Binder mutations against a bacterial YgiT-type zinc finger protein

A tyrosine sits between two cysteines in a loop near the N terminus of the target, a bacterial YgiT-type zinc finger domain-containing protein. The site takes in this loop, further loop and strand segments, and one face of a helix.

Target sequence: MKHEKCEYCDGVVEQAVRRVPFRYKKETIYVDNVPVRVCRRCGEIYYEAEVYKKLEKIAANRTQIKSKVTFPLADYRMADTQ

Starting minibinder, 67 residues: QIYFSFKELLELAKELKKEKDAISVFVFVSEKNKLFIVWETKKGKKFKLKFKRNEDGDFPLEAEIEN

The predicted pose of the binder on its target:
Amino acid sequence: MKHEKCEYCDGVVEQAVRRVPFRYKKETIYVDNVPVRVCRRCGEIYYEAEVYKKLEKIAANRTQIKSKVTFPLADYRMADTQ
Amino acid sequence: QIYFSFKELLELAKELKKEKDAISVFVFVSEKNKLFIVWETKKGKKFKLKFKRNEDGDFPLEAEIEN
């Protein structure tokens, strides 16, 4: 079973492993080491059904996730900061 | 009700495999939150259903069929 052609361009879709943001019930987590398929031309990422199902299960049990990532939070009104 | 859950779409794909003489049924989701059900029949015809995931994680009935 293969999905080799991008749905959005003429690119070839190939397998990769990525850290991905995953939104579930209006909340977002990051999941590392996810087997994905990615278009070589436009970069669109695809999840097979079994992978997506596992992502949903992970997100549904998010209270069991112990690792965190942090990101800087900027305020648009800070544009004049040096 | 015109929305599908991910589980309901997986069940639809299972039924397509059983009832449509399909040789393959493939389900995948893009990062742009679109779900695709793609299948091929023994007669060589290929079909695609495309759904867009909403903010609540459901898929509204906006399927497109591609020949």

All structures and outcomes here come from a computational model and, however plausible, have not been checked by experiment. Each variant is compared with the parent, the best design up to that point. Mutations are always in the binder.

1. K34E, in the binder's second strand, is expected to help greatly. The starting design has no reliably modelled position on the target, whereas the variant docks with E34 lying against target Y8 and hydrogen bonding to it. A carboxylate is a good acceptor for a tyrosine hydroxyl, and removing a positive charge may also matter. The variant becomes the parent.

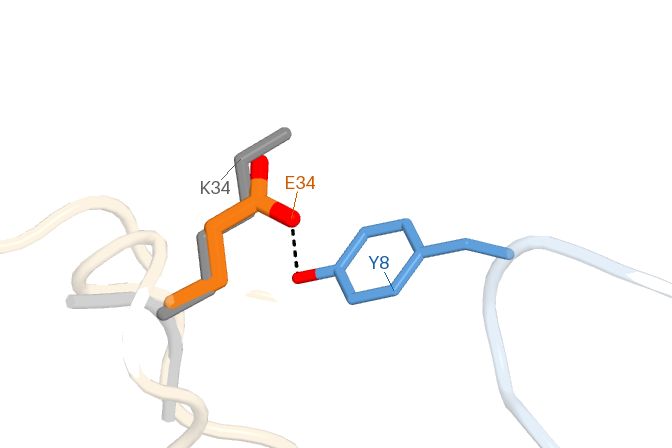
K34E beside target Y8, with the old side chain in gray, the new one in orange and the target in blue. Here and below, any dashes link polar atoms that lie close in one sampled model; a bond that most other predictions lack is treated as absent in the text.

2. F6M in the helix and S30D in the first strand are together expected to hurt badly. In the parent, F6 rests on target A49, Y52, K53 and E56, while S30 hydrogen bonds to target Y8 and touches E44 and Y46. The variant has no dependable pose. Losing the aromatic ring or placing an acid near target E44 could each be responsible.

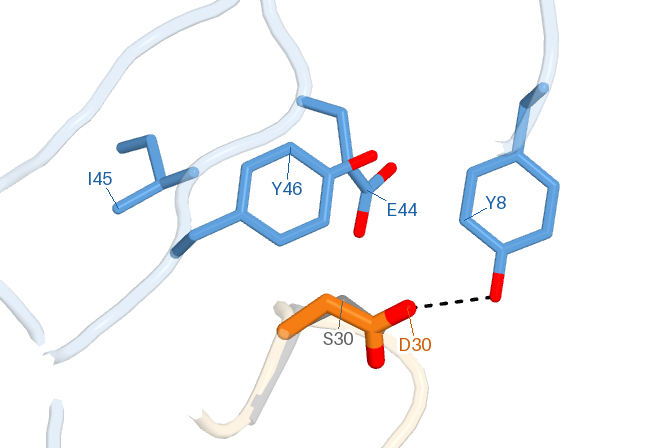
S30D with target Y8, E44, I45 and Y46.

3. Pairing E31Q, in a loop, with L49F, in the third strand, is expected to help. Q31 keeps the glutamate's hydrogen bonds to target E44, I45 and Y47, though it no longer leans on Y47. Position 49 has no lasting target contact in either form. A neutral amide may suit the neighborhood of target E44, but the two effects cannot be separated. Both mutations are carried forward.

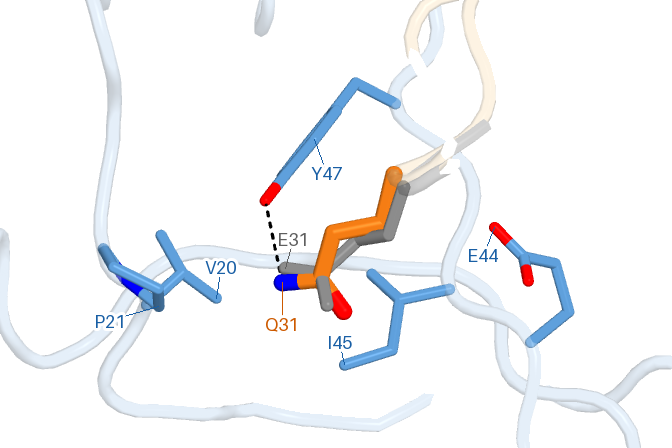
E31Q with target V20, P21, E44, I45 and Y47.

4. V27A in the first strand, combined with K32Y in the following loop, is expected to hurt severely. The parent's V27 pairs its backbone with target A49, and its K32 lies against target Y8 and forms a salt bridge with E44. The variant cannot be placed reliably. Alanine offers less nonpolar surface and tyrosine cannot form the salt bridge, so either may contribute.

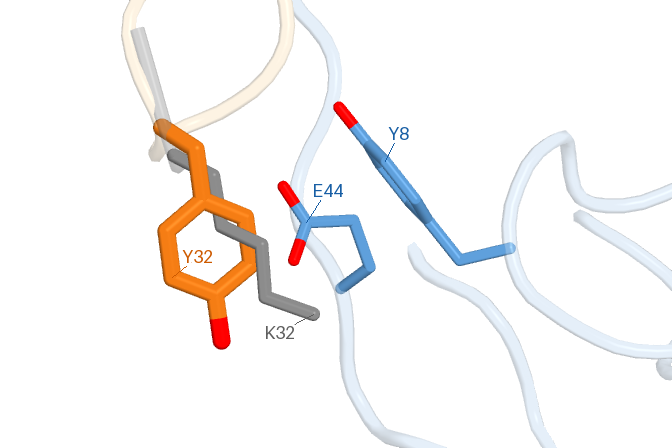
K32Y with target Y8 and E44.

5. G57N, in the fourth strand, is expected to hurt. Neither residue holds a contact with the target, so the interface offers no explanation. Glycine may allow a backbone shape that is less comfortable for asparagine.

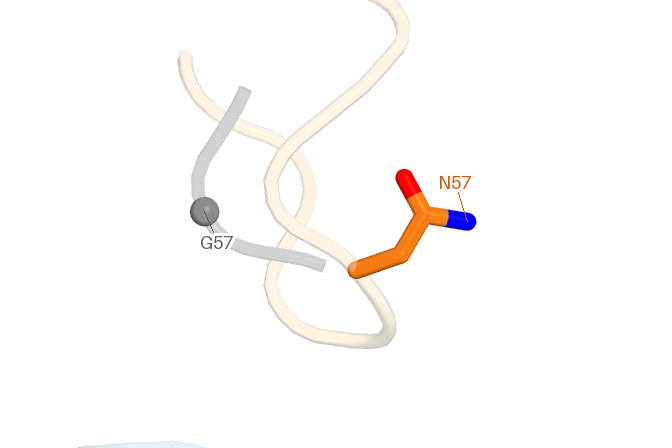
G57N, with the old binder laid onto the new pose and no target residue close enough to draw.

6. The variant carrying F6I in the helix and V29M in the first strand is expected to hurt binding. Where F6 spans target A49, Y52, K53 and E56, I6 reaches only Y52. M29 retains valine's backbone pairing with target Y47 and its contact with Y52. Binder L10 now meets target K53, and binder Q31 leans on target Y47. Reduced coverage of the target helix is a plausible cause, although F6I is not tested alone.

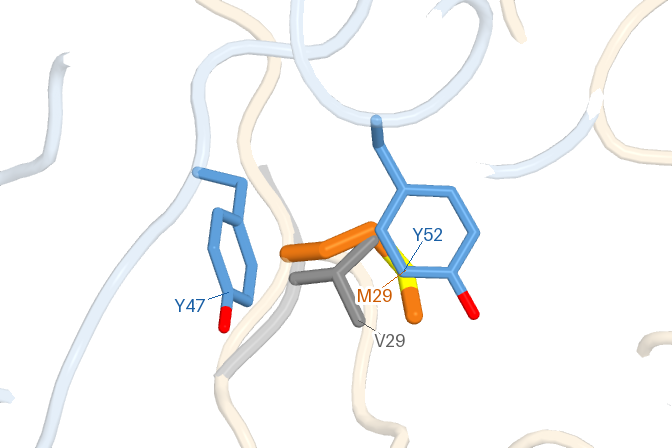
V29M with target Y47 and Y52.

7. D58E lengthens an acidic side chain in the fourth strand and is expected to help. Position 58 makes no persistent target contact before or after, but binder R53 gains a contact with target Y52. The benefit may therefore be indirect, through a shift in the neighboring structure. E58 is retained.

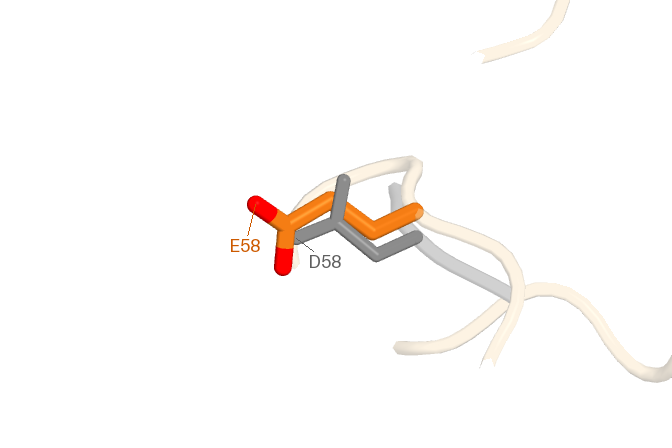
D58E, with no target residue close enough to draw.

8. On this new parent, G57N is again expected to hurt. The fourth-strand glycine only grazes target E56, whereas N57 lies against target Y24 and hydrogen bonds to the backbone of K25. Binder E55, however, loses its backbone pairing with target K26. The new contacts apparently fail to repay the cost of replacing glycine, which may be conformational in both parents.

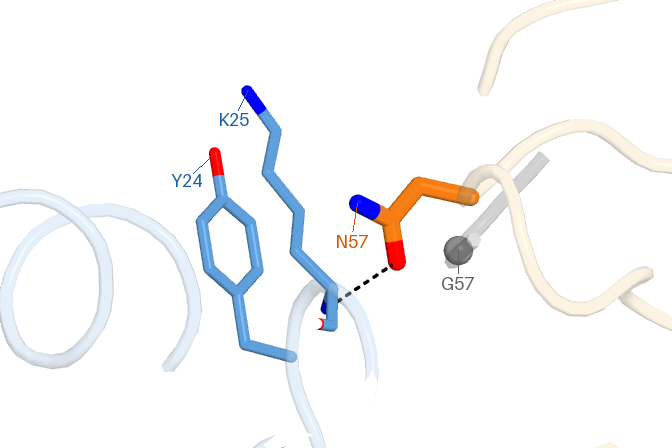
G57N with target Y24 and K25.

9. Together, F36Q in the second strand and E55R in a loop are expected to hurt greatly. The parent's F36 covers target E7 and Y8, and its E55 lies along target K26, backbone bonded to backbone. No trustworthy pose remains. The variant both trades a ring for a polar amide and reverses a charge beside a lysine, leaving the cause unresolved.

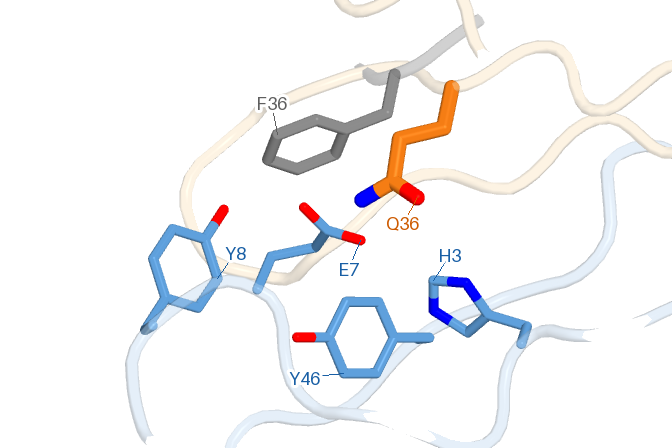
F36Q with target H3, E7, Y8 and Y46.

10. V38I adds a carbon to a second-strand side chain and is expected to hurt. V38 has no regular target contact, and I38 only brushes target E7, while the backbone bond between binder E55 and target K26 disappears. The extra bulk may alter how the binder's sheet sits on the target.

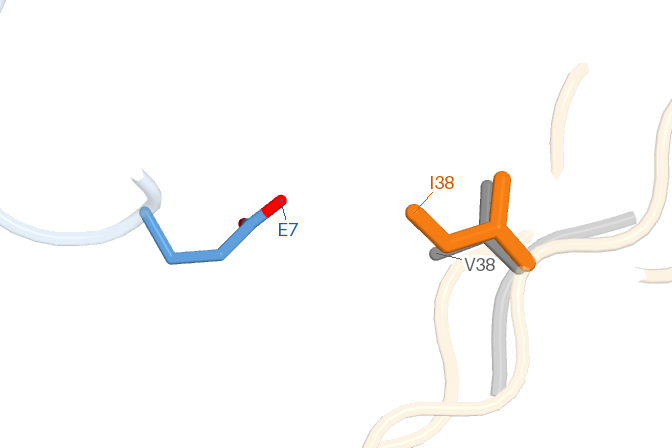
V38I with target E7.

11. F36L, alone in the second strand, is expected to hurt severely. With the ring that lies over target E7 and Y8 removed, the model finds no convincing pose. Leucine is also nonpolar, so this position probably needs the size or flat face of an aromatic side chain. That reading also fits variant 9.

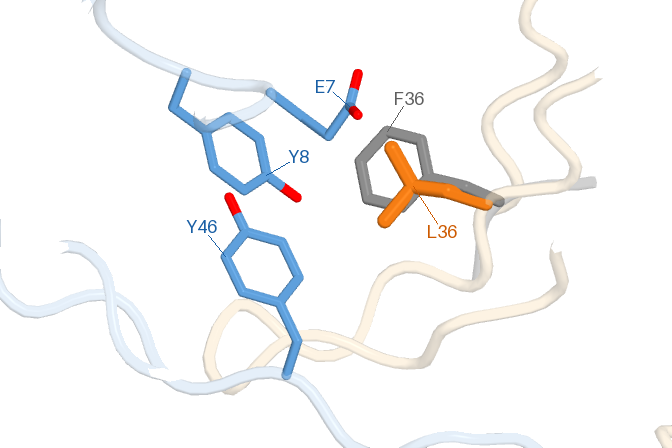
F36L with target E7, Y8 and Y46.

12. Combining V27A in the first strand with D56N in a loop is expected to hurt a great deal. A27 keeps the backbone bond to target A49 but loses valine's packing there, and N56 gives up faint contacts with target K25 and K26. Binder R53 exchanges its bond to the backbone of target R23 for a salt bridge with E56, and binder E55 loses its pairing with target K26. Both variants containing V27A fare poorly, but neither isolates it.

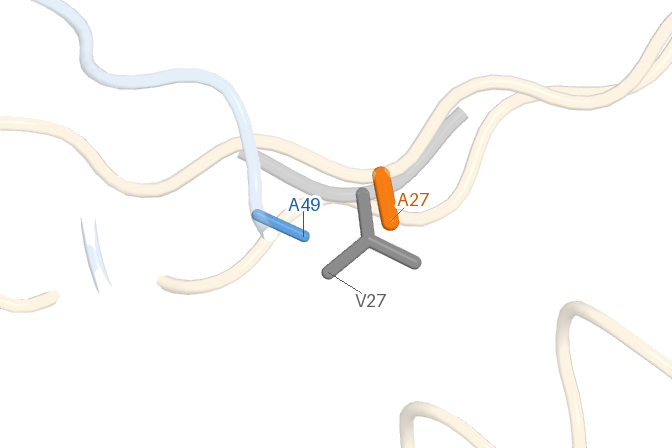
V27A with target A49.

13. By itself, S30D in the first strand is expected to hurt badly. Serine fits among target Y8, E44 and Y46 and hydrogen bonds to Y8, while the aspartate variant has no reliable pose. A larger, negatively charged group probably suits neither the confined space nor the nearby E44. This mutation could suffice to explain variant 2, leaving the effect of F6M unknown.

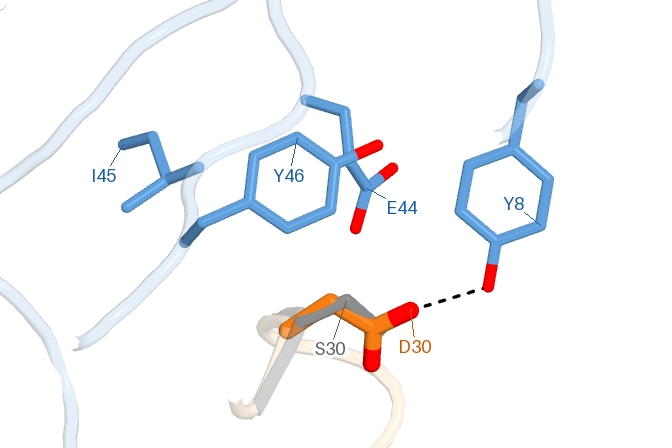
S30D among target Y8, E44, I45 and Y46.

14. In the third strand, R53I is expected to hurt. Arginine hydrogen bonds to the backbone of target R23 and to Y52, and also lies against that tyrosine. Isoleucine makes only glancing contact with Y52. The likely reason is that its short, nonpolar side chain has neither the reach nor the hydrogen bond donors of arginine.

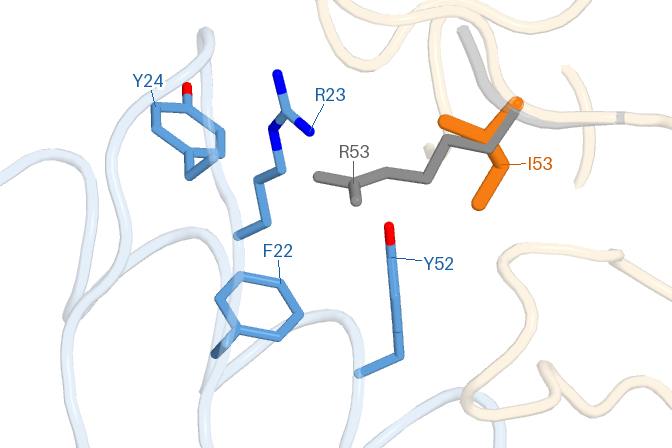
R53I with target F22, R23, Y24 and Y52.

15. The loop mutation E55M is expected to hurt. E55 touches target K26 and pairs with its backbone, whereas M55 rests on target R23 instead. Binder F36 also loses contact with target Y8. Although methionine could make the same backbone bond, a negative charge may help hold the loop beside this basic stretch of the target.

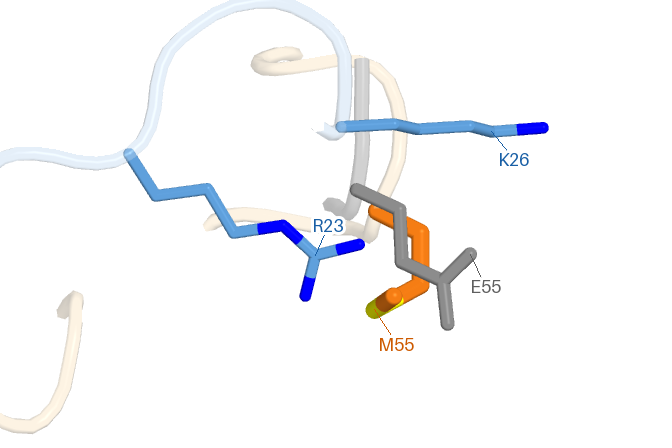
E55M with target R23 and K26.

16. F59L, in the fourth strand, is expected to hurt greatly. F59 only skims target Y52, and L59 has no lasting contact. Elsewhere, binder R53 and E55 lose their bonds to the backbones of target R23 and K26, while R53 gains a salt bridge with target E56 and binder L10 meets target K53. So large an effect from so light a contact suggests that the ring supports the binder's own structure.

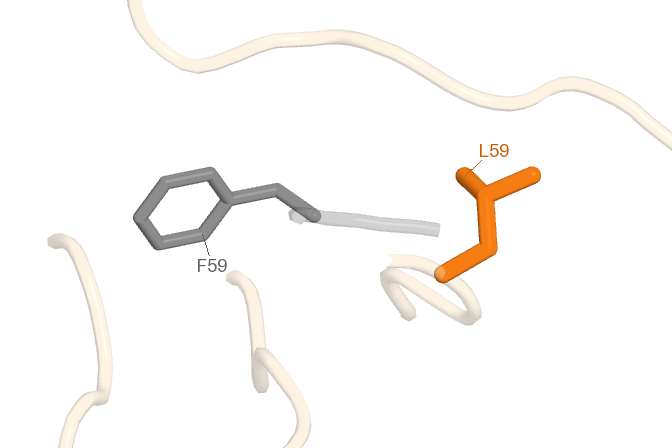
F59L, with the old binder laid onto the new pose and no target residue close enough to draw.

17. P60S, also in the fourth strand, is expected to help. Neither residue engages the target steadily, but the adjacent binder F59 now settles against target Y52. Replacing proline frees the backbone and restores an amide hydrogen, which may let the strand position that ring better. The mutation is kept.

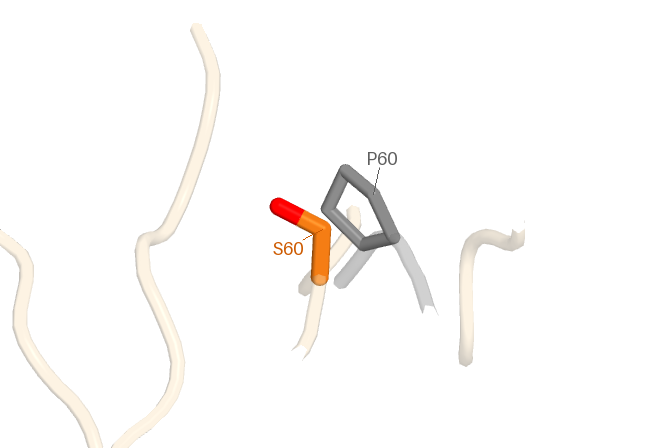
P60S, with no target residue close enough to draw.

The best design overall is variant 17, which carries E31Q, K34E, L49F, D58E and P60S. Together these mutations are expected to help greatly relative to the start, and the interface is modelled with confidence.

Final sequence: QIYFSFKELLELAKELKKEKDAISVFVFVSQKNELFIVWETKKGKKFKFKFKRNEDGEFSLEAEIEN

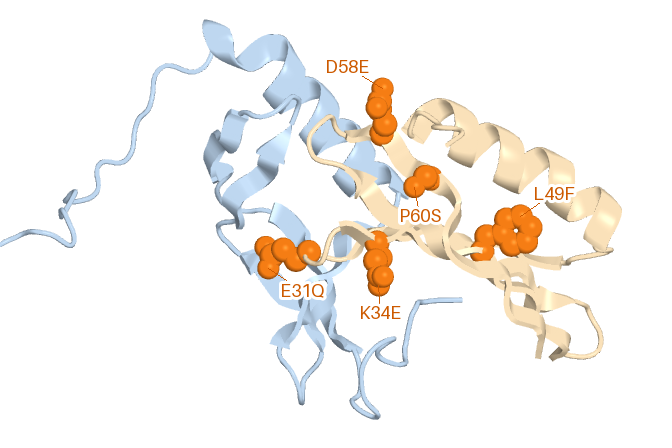
The final complex, with the target in pale blue, the binder in pale orange and side chains that differ from the start as orange spheres.

The predictions favor a binder that pairs its backbone with target I45, Y47 and A49, here through Q31, V29 and V27, and surrounds target Y8 with side chains. Around that tyrosine, single mutations support a small hydrogen-bonding serine at binder position 30, glutamate over lysine at 34 and an aromatic ring at 36. Binder K32 adds contact with target Y8 and E44, and binder K48 forms a salt bridge with target E7. Binder F26 and F28 cover the target's N-terminal segment, although they and K48 are never varied.

On the target helix, the favored design gathers binder F6, V29, R53 and F59 around Y52. Position 53 is best served by a long hydrogen bond donor that also reaches the backbone of target R23, and position 59 by an aromatic ring. Acidic binder residues at 55 and 56 complement target R23 and K26. Nearby, the predictions prefer glycine at binder position 57, glutamate at 58 and serine at 60, probably for their effect on local shape.

The predictions disfavor aspartate at binder position 30, leucine in place of the rings at 36 and 59, extra bulk at 38, and nonpolar replacements at 53 and 55. They also argue against accepting new contacts at the cost of the backbone pairing between binder E55 and target K26, since every variant that loses it is expected to bind less well than its parent.